Biochemist: A tyrosine on a helix stands out at this site on our target, a conjugal transfer nickase/helicase domain-containing protein from Erwiniaceae.

The target sequence is: MLPESAPAGEESISEVSRQESGKPEITDGEGFLQWLRQSVTDGTLSVNERDSVLHILARFIFVASPDIFYKYLSSAGDDIQDKHQLQKSFEALSVHHSRNGKGLYHYHKYDEPDKSGRFIKVSGYMIETNLIFRKGSCPPDSIWLSPRS

The starting antibody Fv is: VH: EVQLQESGPSLVKPSQTLSLTCSVTGDSVSSQQRSWIRKFPGNKLEYMGYISPYGSTYYHPSLKSRISITRDTSKNQHYLQLSSVTTEDTATYYCANNELSYWGEGTLVTVSA VL: DIVLTQSPATLSVTPGDSVSLSCRASQSIRFDVHWYQQKSHESPRLLIKYAELLDSGIPSRFSGSGSGTDFTLSINSVETEDFGMYFCQQSKRIPYTFGGGTKLEIK

Predicted structure:
Amino acid sequence: MLPESAPAGEESISEVSRQESGKPEITDGEGFLQWLRQSVTDGTLSVNERDSVLHILARFIFVASPDIFYKYLSSAGDDIQDKHQLQKSFEALSVHHSRNGKGLYHYHKYDEPDKSGRFIKVSGYMIETNLIFRKGSCPPDSIWLSPRS
Amino acid sequence: EVQLQESGPSLVKPSQTLSLTCSVTGDSVSSQQRSWIRKFPGNKLEYMGYISPYGSTYYHPSLKSRISITRDTSKNQHYLQLSSVTTEDTATYYCANNELSYWGEGTLVTVSA
Amino acid sequence: DIVLTQSPATLSVTPGDSVSLSCRASQSIRFDVHWYQQKSHESPRLLIKYAELLDSGIPSRFSGSGSGTDFTLSINSVETEDFGMYFCQQSKRIPYTFGGGTKLEIK
């Protein structure tokens, strides 16, 4: 298992996540969101593939949790070491969709694109695709995920 | 279904270049990082390196002078070349995806005079 | 290089037993450890990511724990298909390294 976003440690979160000279102008959650946006743009995180942690669902992008936070922390330097605090900092941005006070959504992810046969349960956040993709660049919906009835 | 399959010679002479192909089906070769790993006799695994979606590479430091990982998106393949081989390069060679969650079947390469 | 030391080298058990396999790192790797299974004549299969996350399709009898330098793979009620080799792997520092493996075999 290697970090998706440049396992050599130099590629995935170069300047943005490692604010060497900068004041703490952004929170850990803001740094995560910037990293997510950059990783989608430069292709270090796949989208809509069977093993992707990112899936398009209409106007949202599903961001698998806690997997996505481990991926970010694995690619970041030692400055951010607490997954729980990172996740709380991200939730504090209030960019994720919530219903009845719950921010996590639950889907079935299938092994086959026709959504037959074996699946696993996956949980994650739903955030608006316009926070991640430039206008007109959002991929079509994922063929792998289906709502848990 | 995603499938990875190694191919190439099973026997290579010392000092020659070992060349292997990984054929990818059910996914694009450039959709994610593509890795090579080898398993020596005695169950020792070594991560050899990768090629990223953008064509950048990482190589194990002990191999850096002898290894090359490349790809051909039109054939949906990526390649391992290891030059100046010795009998110590005898191993089963695997290609794998970014997370090492999908591995090819592996191909045994014997380096022998 | 970060050395991963797995113990025991061999573990002989009867189906239905519960077991724990150890992986110890020569320096802290936080949570950047992953576990693989390799059965005879098969390719490695990813089981556990980041010390504790089950990979897709892995049975819930497998679990992972630990942080820093000491990590454990646990199998609750071993089944006959679980016999084989188990490897840990670290992704904290290049070069990425694997442990020497633990062989799980039938008693």
């Amino acid at each position: 298992m290697l970090p998706e976003s440049a396992p050599a440690g130099e590629e995935s979160i170069s300047e943005v996540s490692r604010q060497e000279s900068g004041k703490p102008e952004i929170t850990d959650g803001e740094g995560f969101l910037q990293w997510l946006r950059q990783s989608v743009t430069d292709g270090t995180l796949s989208v809509n593939e069977r093993d992707s942690v990112l899936h398009i669902l209409a106007r949202f992008i599903f961001v698998a949790s806690p997997d996505i936070f481990y991926k970010y922390l694995s690619s970041a330097g030692d400055d951010i070491q607490d997954k729980h605090q990172l996740q709380k900092s991200f939730e504090a941005l209030s960019v994720h969709h919530s219903r009845n006070g719950k921010g996590l959504y639950h889907y079935h992810k299938y092994d086959e694109p026709d959504k037959s046969g074996r699946f696993i349960k996956v949980s994650g956040y739903m955030i608006e695709t316009n926070l991640i993709f430039r206008k007109g660049s959002c991929p079509p919906d994922s063929i792998w995920l289906s709502p848990r009835s | 279904e995603v499938q990875l399959q190694e191919s190439g010679p099973s026997l290579v002479k010392p000092s020659q270049t070992l060349s292997l192909t990984c054929s990818v089906t059910g996914d694009s070769v450039s959709s994610q990082q593509r890795s090579w790993i080898r398993k020596f006799p005695g169950n020792k695994l070594e991560y050899m390196g990768y090629i990223s979606p953008y064509g950048s590479t990482y190589y194990h430091p002990s191999l850096k002078s002898r290894i090359s990982i490349t790809r051909d998106t039109s054939k949906n393949q990526h390649y391992l070349q290891l030059s100046s081989v010795t009998t110590e390069d005898t191993a089963t060679y695997y290609c794998a995806n970014n997370e090492l969650s999908y591995w090819g079947e592996g191909t045994l390469v014997t380096v022998s005079a | 290089d970060i050395v991963l030391t797995q113990s025991p080298a061999t573990l002989s058990v009867t189906p239905g037993d519960s077991v724990s396999l150890s992986c110890r790192a020569s320096q802290s790797i936080r949570f950047d450890v992953h576990w693989y299974q390799q059965k005879s004549h098969e390719s490695p299969r990813l089981l556990i990511k980041y010390a504790e996350l089950l990979d897709s399709g892995i049975p819930s009898r497998f679990s992972g724990s630990g942080s820093g330098t000491d990590f454990t793979l646990s199998i609750n009620s071993v089944e006959t298909e679980d016999f084989g080799m188990y490897f840990c792997q670290q992704s904290k520092r290049i070069p990425y390294t694997f442990g020497g493996g633990t062989k799980l075999e039938i008693k």

How do they meet?

Structural biologist: The complexes are modeled and the outcomes predicted from them, with nothing measured. Numbering runs sequentially along each chain. That tyrosine, target Y70, lies against light F31, Y50, E52 and L53. Nearby, light K49 pairs with target D67, and heavy E99 with target K71. This design is our first baseline.

Biochemist: Would heavy S52H/E99M with light K92R be a gain or a loss for binding?

Structural biologist: A predicted loss, with no reliable placement of the binder. Heavy S52 has no steady contact, while heavy E99 and light K92 form salt bridges to target K71 and D78. Methionine cannot keep the bridge to K71, which may matter, but the edits aren't separated.

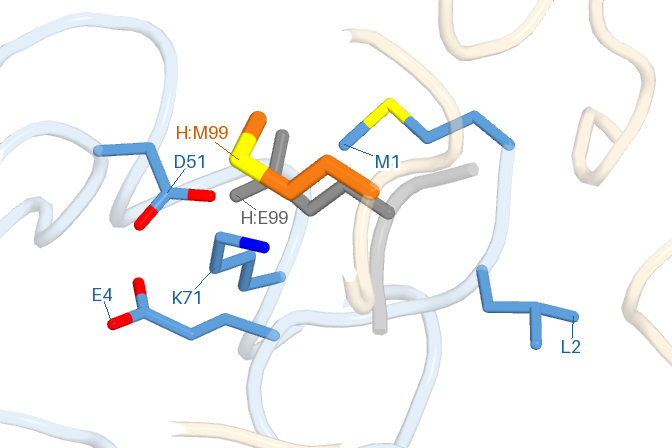
Heavy E99M is shown with the old side chain gray, the new one orange, and target residues including E4 and K71 blue. Only one of the repeated predictions is pictured each time, with dashes for its possible hydrogen bonds; the description keeps to bonds found in a majority of the models.

Biochemist: Suppose I claim light F31H binds better than the baseline. Do you agree?

Structural biologist: I disagree; it is predicted to bind far worse. This CDR-L1 phenylalanine rests on target Y70 and L73. The variant's pose is uncertain, but the more polar histidine probably suits that hydrophobic patch poorly.

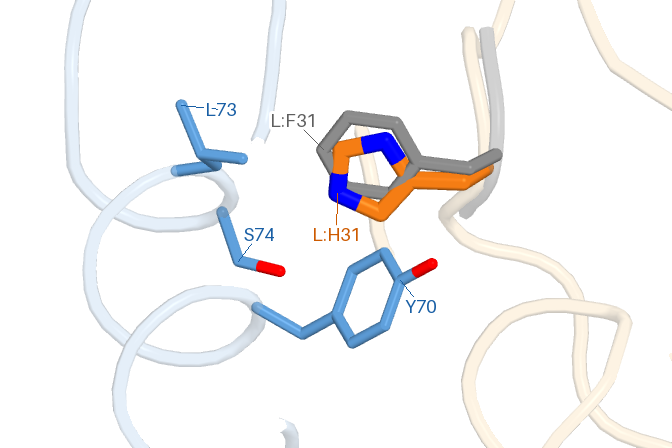
Light F31H is shown beside target Y70, L73 and S74.

Biochemist: How does heavy S31K with light Y50F/I94F affect affinity?

Structural biologist: Predicted affinity decreases. Heavy S31 and light I94 only graze the target, whereas light Y50 lies against target M1, Y70 and K71. Added bulk or the missing hydroxyl could be responsible; no dependable pose tells us which.

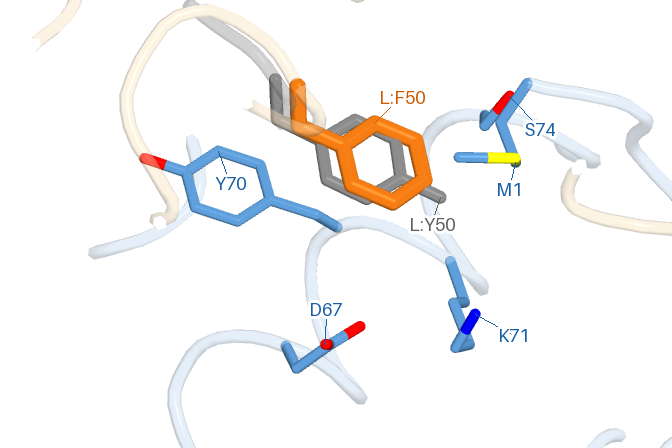
Light Y50F appears with target M1, Y70 and K71.

Biochemist: Is light S91V a gain or a loss?

Structural biologist: A large predicted loss. This CDR-L3 serine touches target L2. Valine might seem a natural partner for leucine, but the complex becomes uncertain, perhaps because a branched side chain doesn't fit.

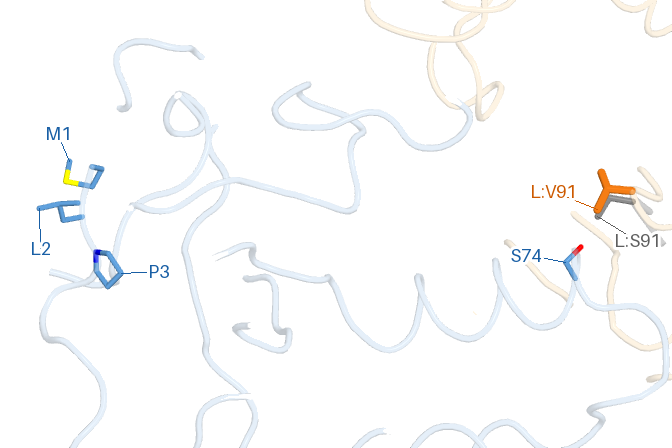
Light S91V is drawn near target M1, L2 and P3.

Biochemist: My claim is that light R30K beats the baseline. Agree or disagree?

Structural biologist: Agree, it is predicted to bind better and becomes the baseline. The CDR-L1 arginine bonds to the backbone of target L73 and pairs with target D78; lysine bonds to the backbone of target G77 instead. Its compact charged tip may suit the carbonyls near this helix end. Elsewhere, heavy Q32 gains a hydrogen bond to target D51 and heavy V2 meets target R50, while some contacts with target M1 disappear, so the benefit may not be purely local.

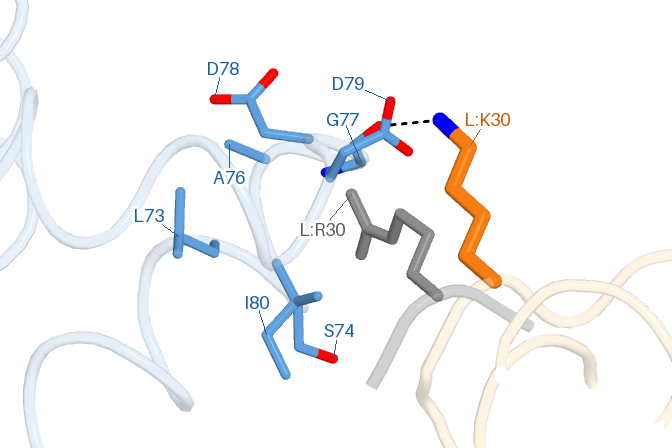
Light R30K is shown with target L73, G77 and D78.

Biochemist: What does heavy Y54R do to affinity?

Structural biologist: Computed affinity falls sharply. The CDR-H2 tyrosine lies against target D42. Arginine could in principle pair with that acid, yet no clear pose emerges, suggesting that the ring's packing matters more than opposite charge.

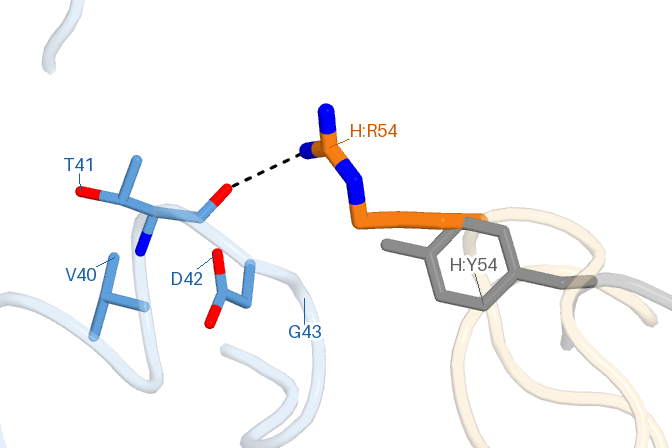
Heavy Y54R appears beside target V40, T41, D42 and G43.

Biochemist: Would heavy S31T with light D32G/Y50F be a gain or a loss?

Structural biologist: A large loss in the prediction. In the baseline, heavy S31 touches target E49, light D32 hydrogen-bonds to target S74, and light Y50 covers target Y70, K71 and S74. The variant cannot be placed reliably, and no single edit can take the blame.

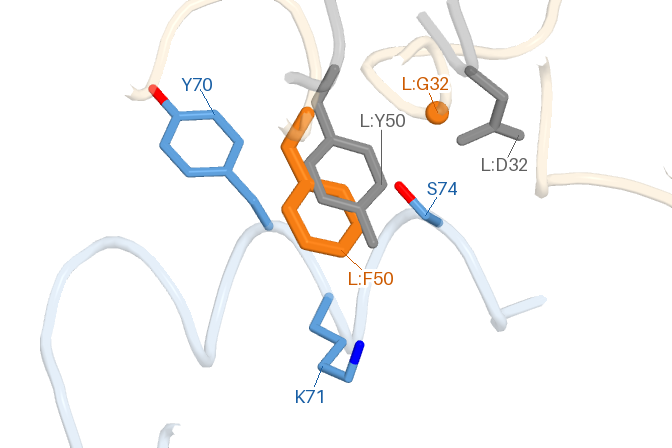
Light D32G/Y50F is drawn with target Y70, K71 and S74.

Biochemist: Say heavy N98G with light K30R/D32V binds better. Agreed?

Structural biologist: No, it is expected to bind far worse. Heavy N98 has no steady partner, but the light edits replace side chains bonded to target G77 and S74. Restoring arginine undoes an earlier gain, and glycine may loosen CDR-H3, though the new contacts are unresolved.

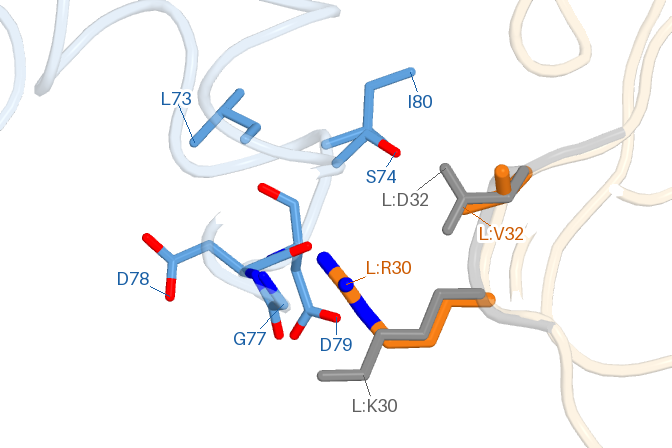
Light K30R/D32V is laid onto the earlier pose near target S74, G77 and D78.

Biochemist: Evaluate heavy N97Y with light F31P/L53G for affinity.

Structural biologist: Predicted affinity drops steeply, and the pose is uncertain. Heavy N97 hydrogen-bonds to target D51, while light F31 and L53 flank target Y70. Stripping hydrophobic cover from that tyrosine is a plausible cause, though not an isolated one.

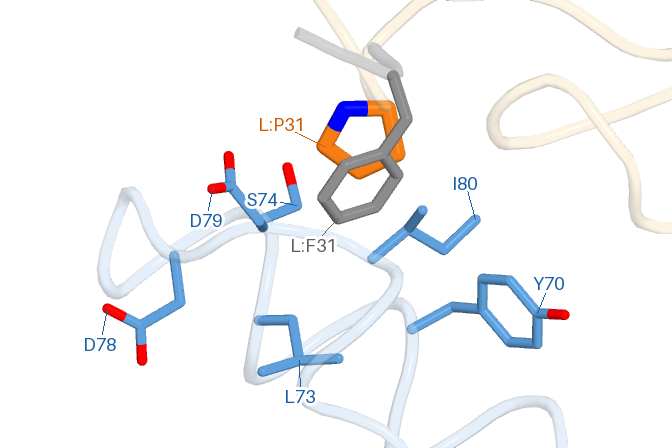
Light F31P is laid onto the earlier pose beside target Y70, L73 and I80.

Biochemist: Gain or loss for heavy P53A?

Structural biologist: A large computed loss. Contacts don't explain it, since the proline has no steady partner and the variant no trustworthy pose. Its ring may hold CDR-H2 in shape.

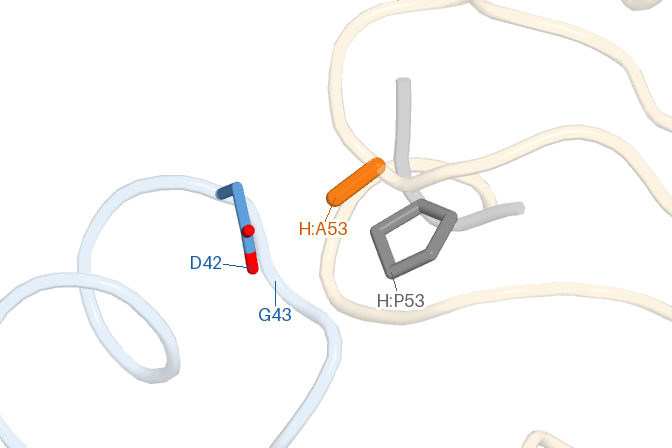
Heavy P53A is shown near target D42 and G43.

Biochemist: I propose that light D55Y improves binding. Do you agree?

Structural biologist: I disagree; modeled binding is far worse. This CDR-L2 aspartate makes no lasting target contact, and the variant's placement is unclear, so the contacts offer no explanation.

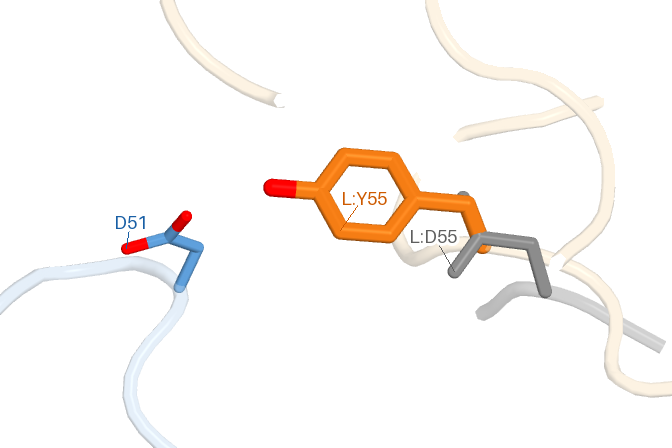
Light D55Y appears with target D51.

Biochemist: What is the effect of heavy E99Y on affinity?

Structural biologist: A large predicted decrease. The CDR-H3 glutamate forms a salt bridge with target K71. Tyrosine, like methionine earlier, removes the charge and leaves no convincing pose, so I infer that this lysine favors an acidic partner.

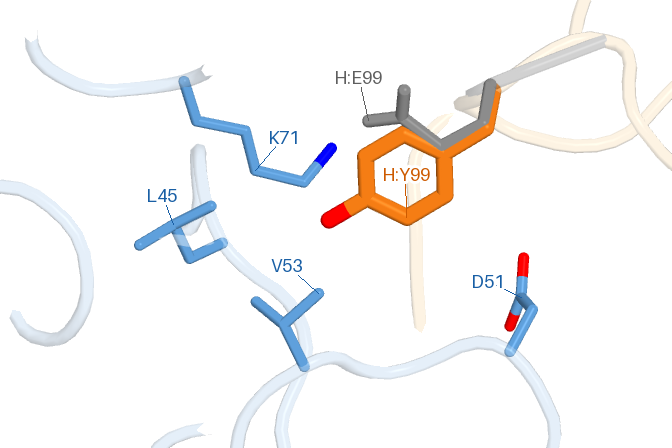
Heavy E99Y is laid onto the earlier pose near target D51 and K71.

Biochemist: Would heavy S31G be a gain or a loss?

Structural biologist: A large predicted gain, making it the baseline. The serine rests on target E49, whereas glycine only brushes target S46 and E49. However, heavy D27 gains a hydrogen bond to the backbone of target R50, the heavy S28 backbone bonds to target E49, and heavy E1 makes a backbone bond with target D111. Glycine may let CDR-H1 settle more favorably.

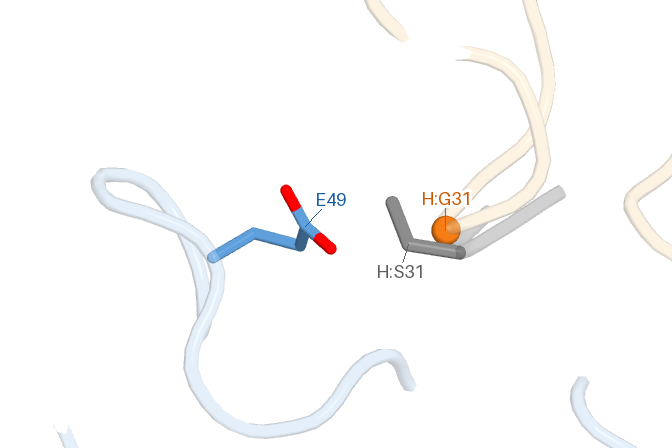
Heavy S31G is drawn beside target E49.

Biochemist: Suppose heavy G31S with light D32A/K92R is the better binder. Agree or disagree?

Structural biologist: Disagree; it is predicted to bind far worse. Light D32 bonds to target S74, and light K92 now only skims target G77. The new contacts are uncertain. Losing the helpful CDR-H1 glycine may contribute, but the light edits confound that reading.

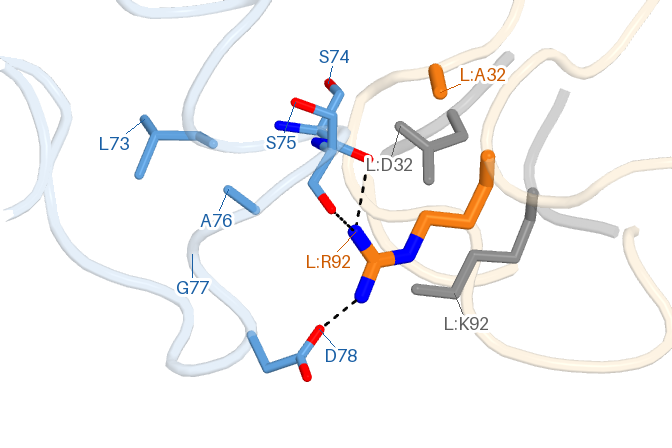
Light D32A/K92R is shown with target S74, G77 and D78.

Biochemist: How does heavy Y54R affect affinity on this baseline?

Structural biologist: Predicted affinity again falls sharply. Tyrosine here lies on target D42 and G43, and arginine yields no settled pose. The repeat supports a preference for a flat ring against this stretch.

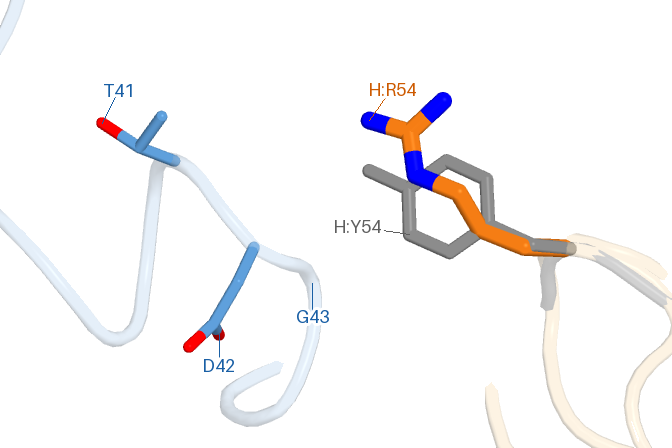
Heavy Y54R is laid onto the earlier pose beside target T41, D42 and G43.

Biochemist: Is light I94Q a gain or a loss?

Structural biologist: Neither, by prediction, so the baseline stays. The CDR-L3 isoleucine hardly reaches target P7, and glutamine finds no steady partner, so little appears to be at stake.

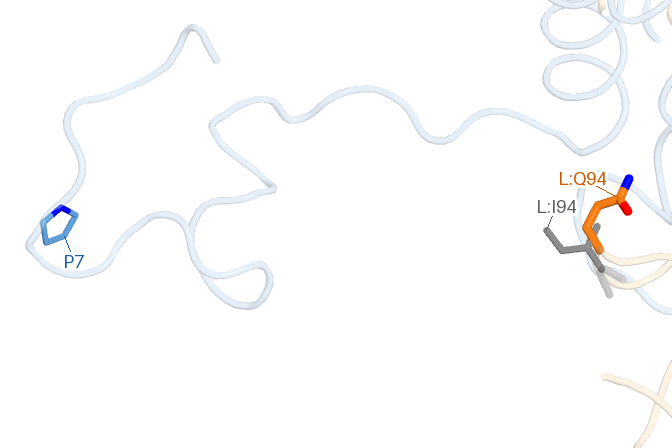
Light I94Q appears near target P7.

Biochemist: I claim heavy G31S/Q32G with light D32A binds better. Do you agree?

Structural biologist: I agree, it is predicted to bind better, and the edits are kept. Heavy S31 makes a backbone-to-backbone hydrogen bond with target V47, which its glycine predecessor lacks. Heavy Q32's bond to target D51 gives way to a backbone bond from heavy G32 to target E49, and heavy R34 gains a salt bridge to that same acid, although heavy N97 loses target D51. Light A32 rests against target S74 in place of a hydrogen bond. Moving the glycine along CDR-H1 may improve the loop's fit, but no edit is tested alone.

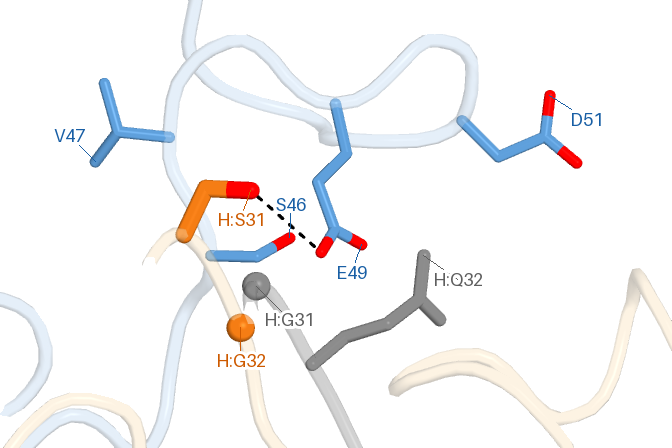
Heavy G31S/Q32G is shown with target S46, V47, E49 and D51.

Biochemist: Which design comes out best overall?

Structural biologist: That one, predicted to bind far better than the start. It carries heavy Q32G and light R30K/D32A, with heavy position 31 back at serine.

Its sequence is: VH: EVQLQESGPSLVKPSQTLSLTCSVTGDSVSSGQRSWIRKFPGNKLEYMGYISPYGSTYYHPSLKSRISITRDTSKNQHYLQLSSVTTEDTATYYCANNELSYWGEGTLVTVSA VL: DIVLTQSPATLSVTPGDSVSLSCRASQSIKFAVHWYQQKSHESPRLLIKYAELLDSGIPSRFSGSGSGTDFTLSINSVETEDFGMYFCQQSKRIPYTFGGGTKLEIK

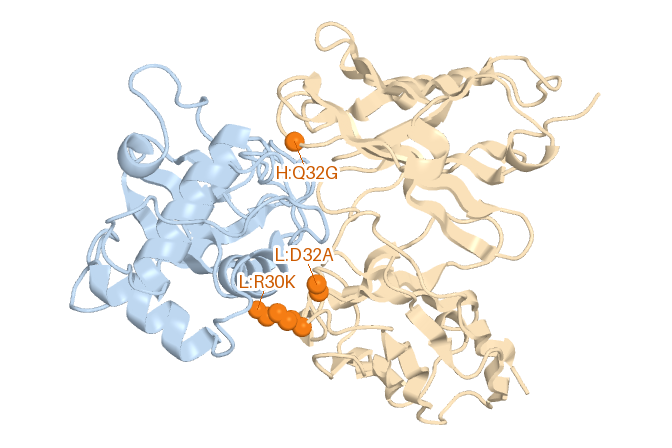
The whole final complex is shown with the target pale blue, the binder pale orange, and side chains that differ from the start as orange spheres.

Biochemist: So what does this target want from a binder?

Structural biologist: The predictions favor hydrophobic cover along the helix bearing target Y70 and L73, supplied by light F31, Y50 and L53. Around it they favor complementary charges: heavy E99 for target K71, light K49 for target D67, and heavy R34 for target E49. Lysine is preferred to arginine at light 30, by the helix end, and alanine at light 32 is acceptable alongside the final heavy edits.

On the heavy chain, they favor a glycine in CDR-H1, with backbone hydrogen bonds to the loop around target E49, plus proline at heavy 53 and tyrosine at heavy 54. They argue against replacing light F31 with a polar ring, neutralizing heavy E99, trading heavy Y54 for a positive charge, or enlarging light S91 or D55. Even a position with no steady contact can be costly to edit.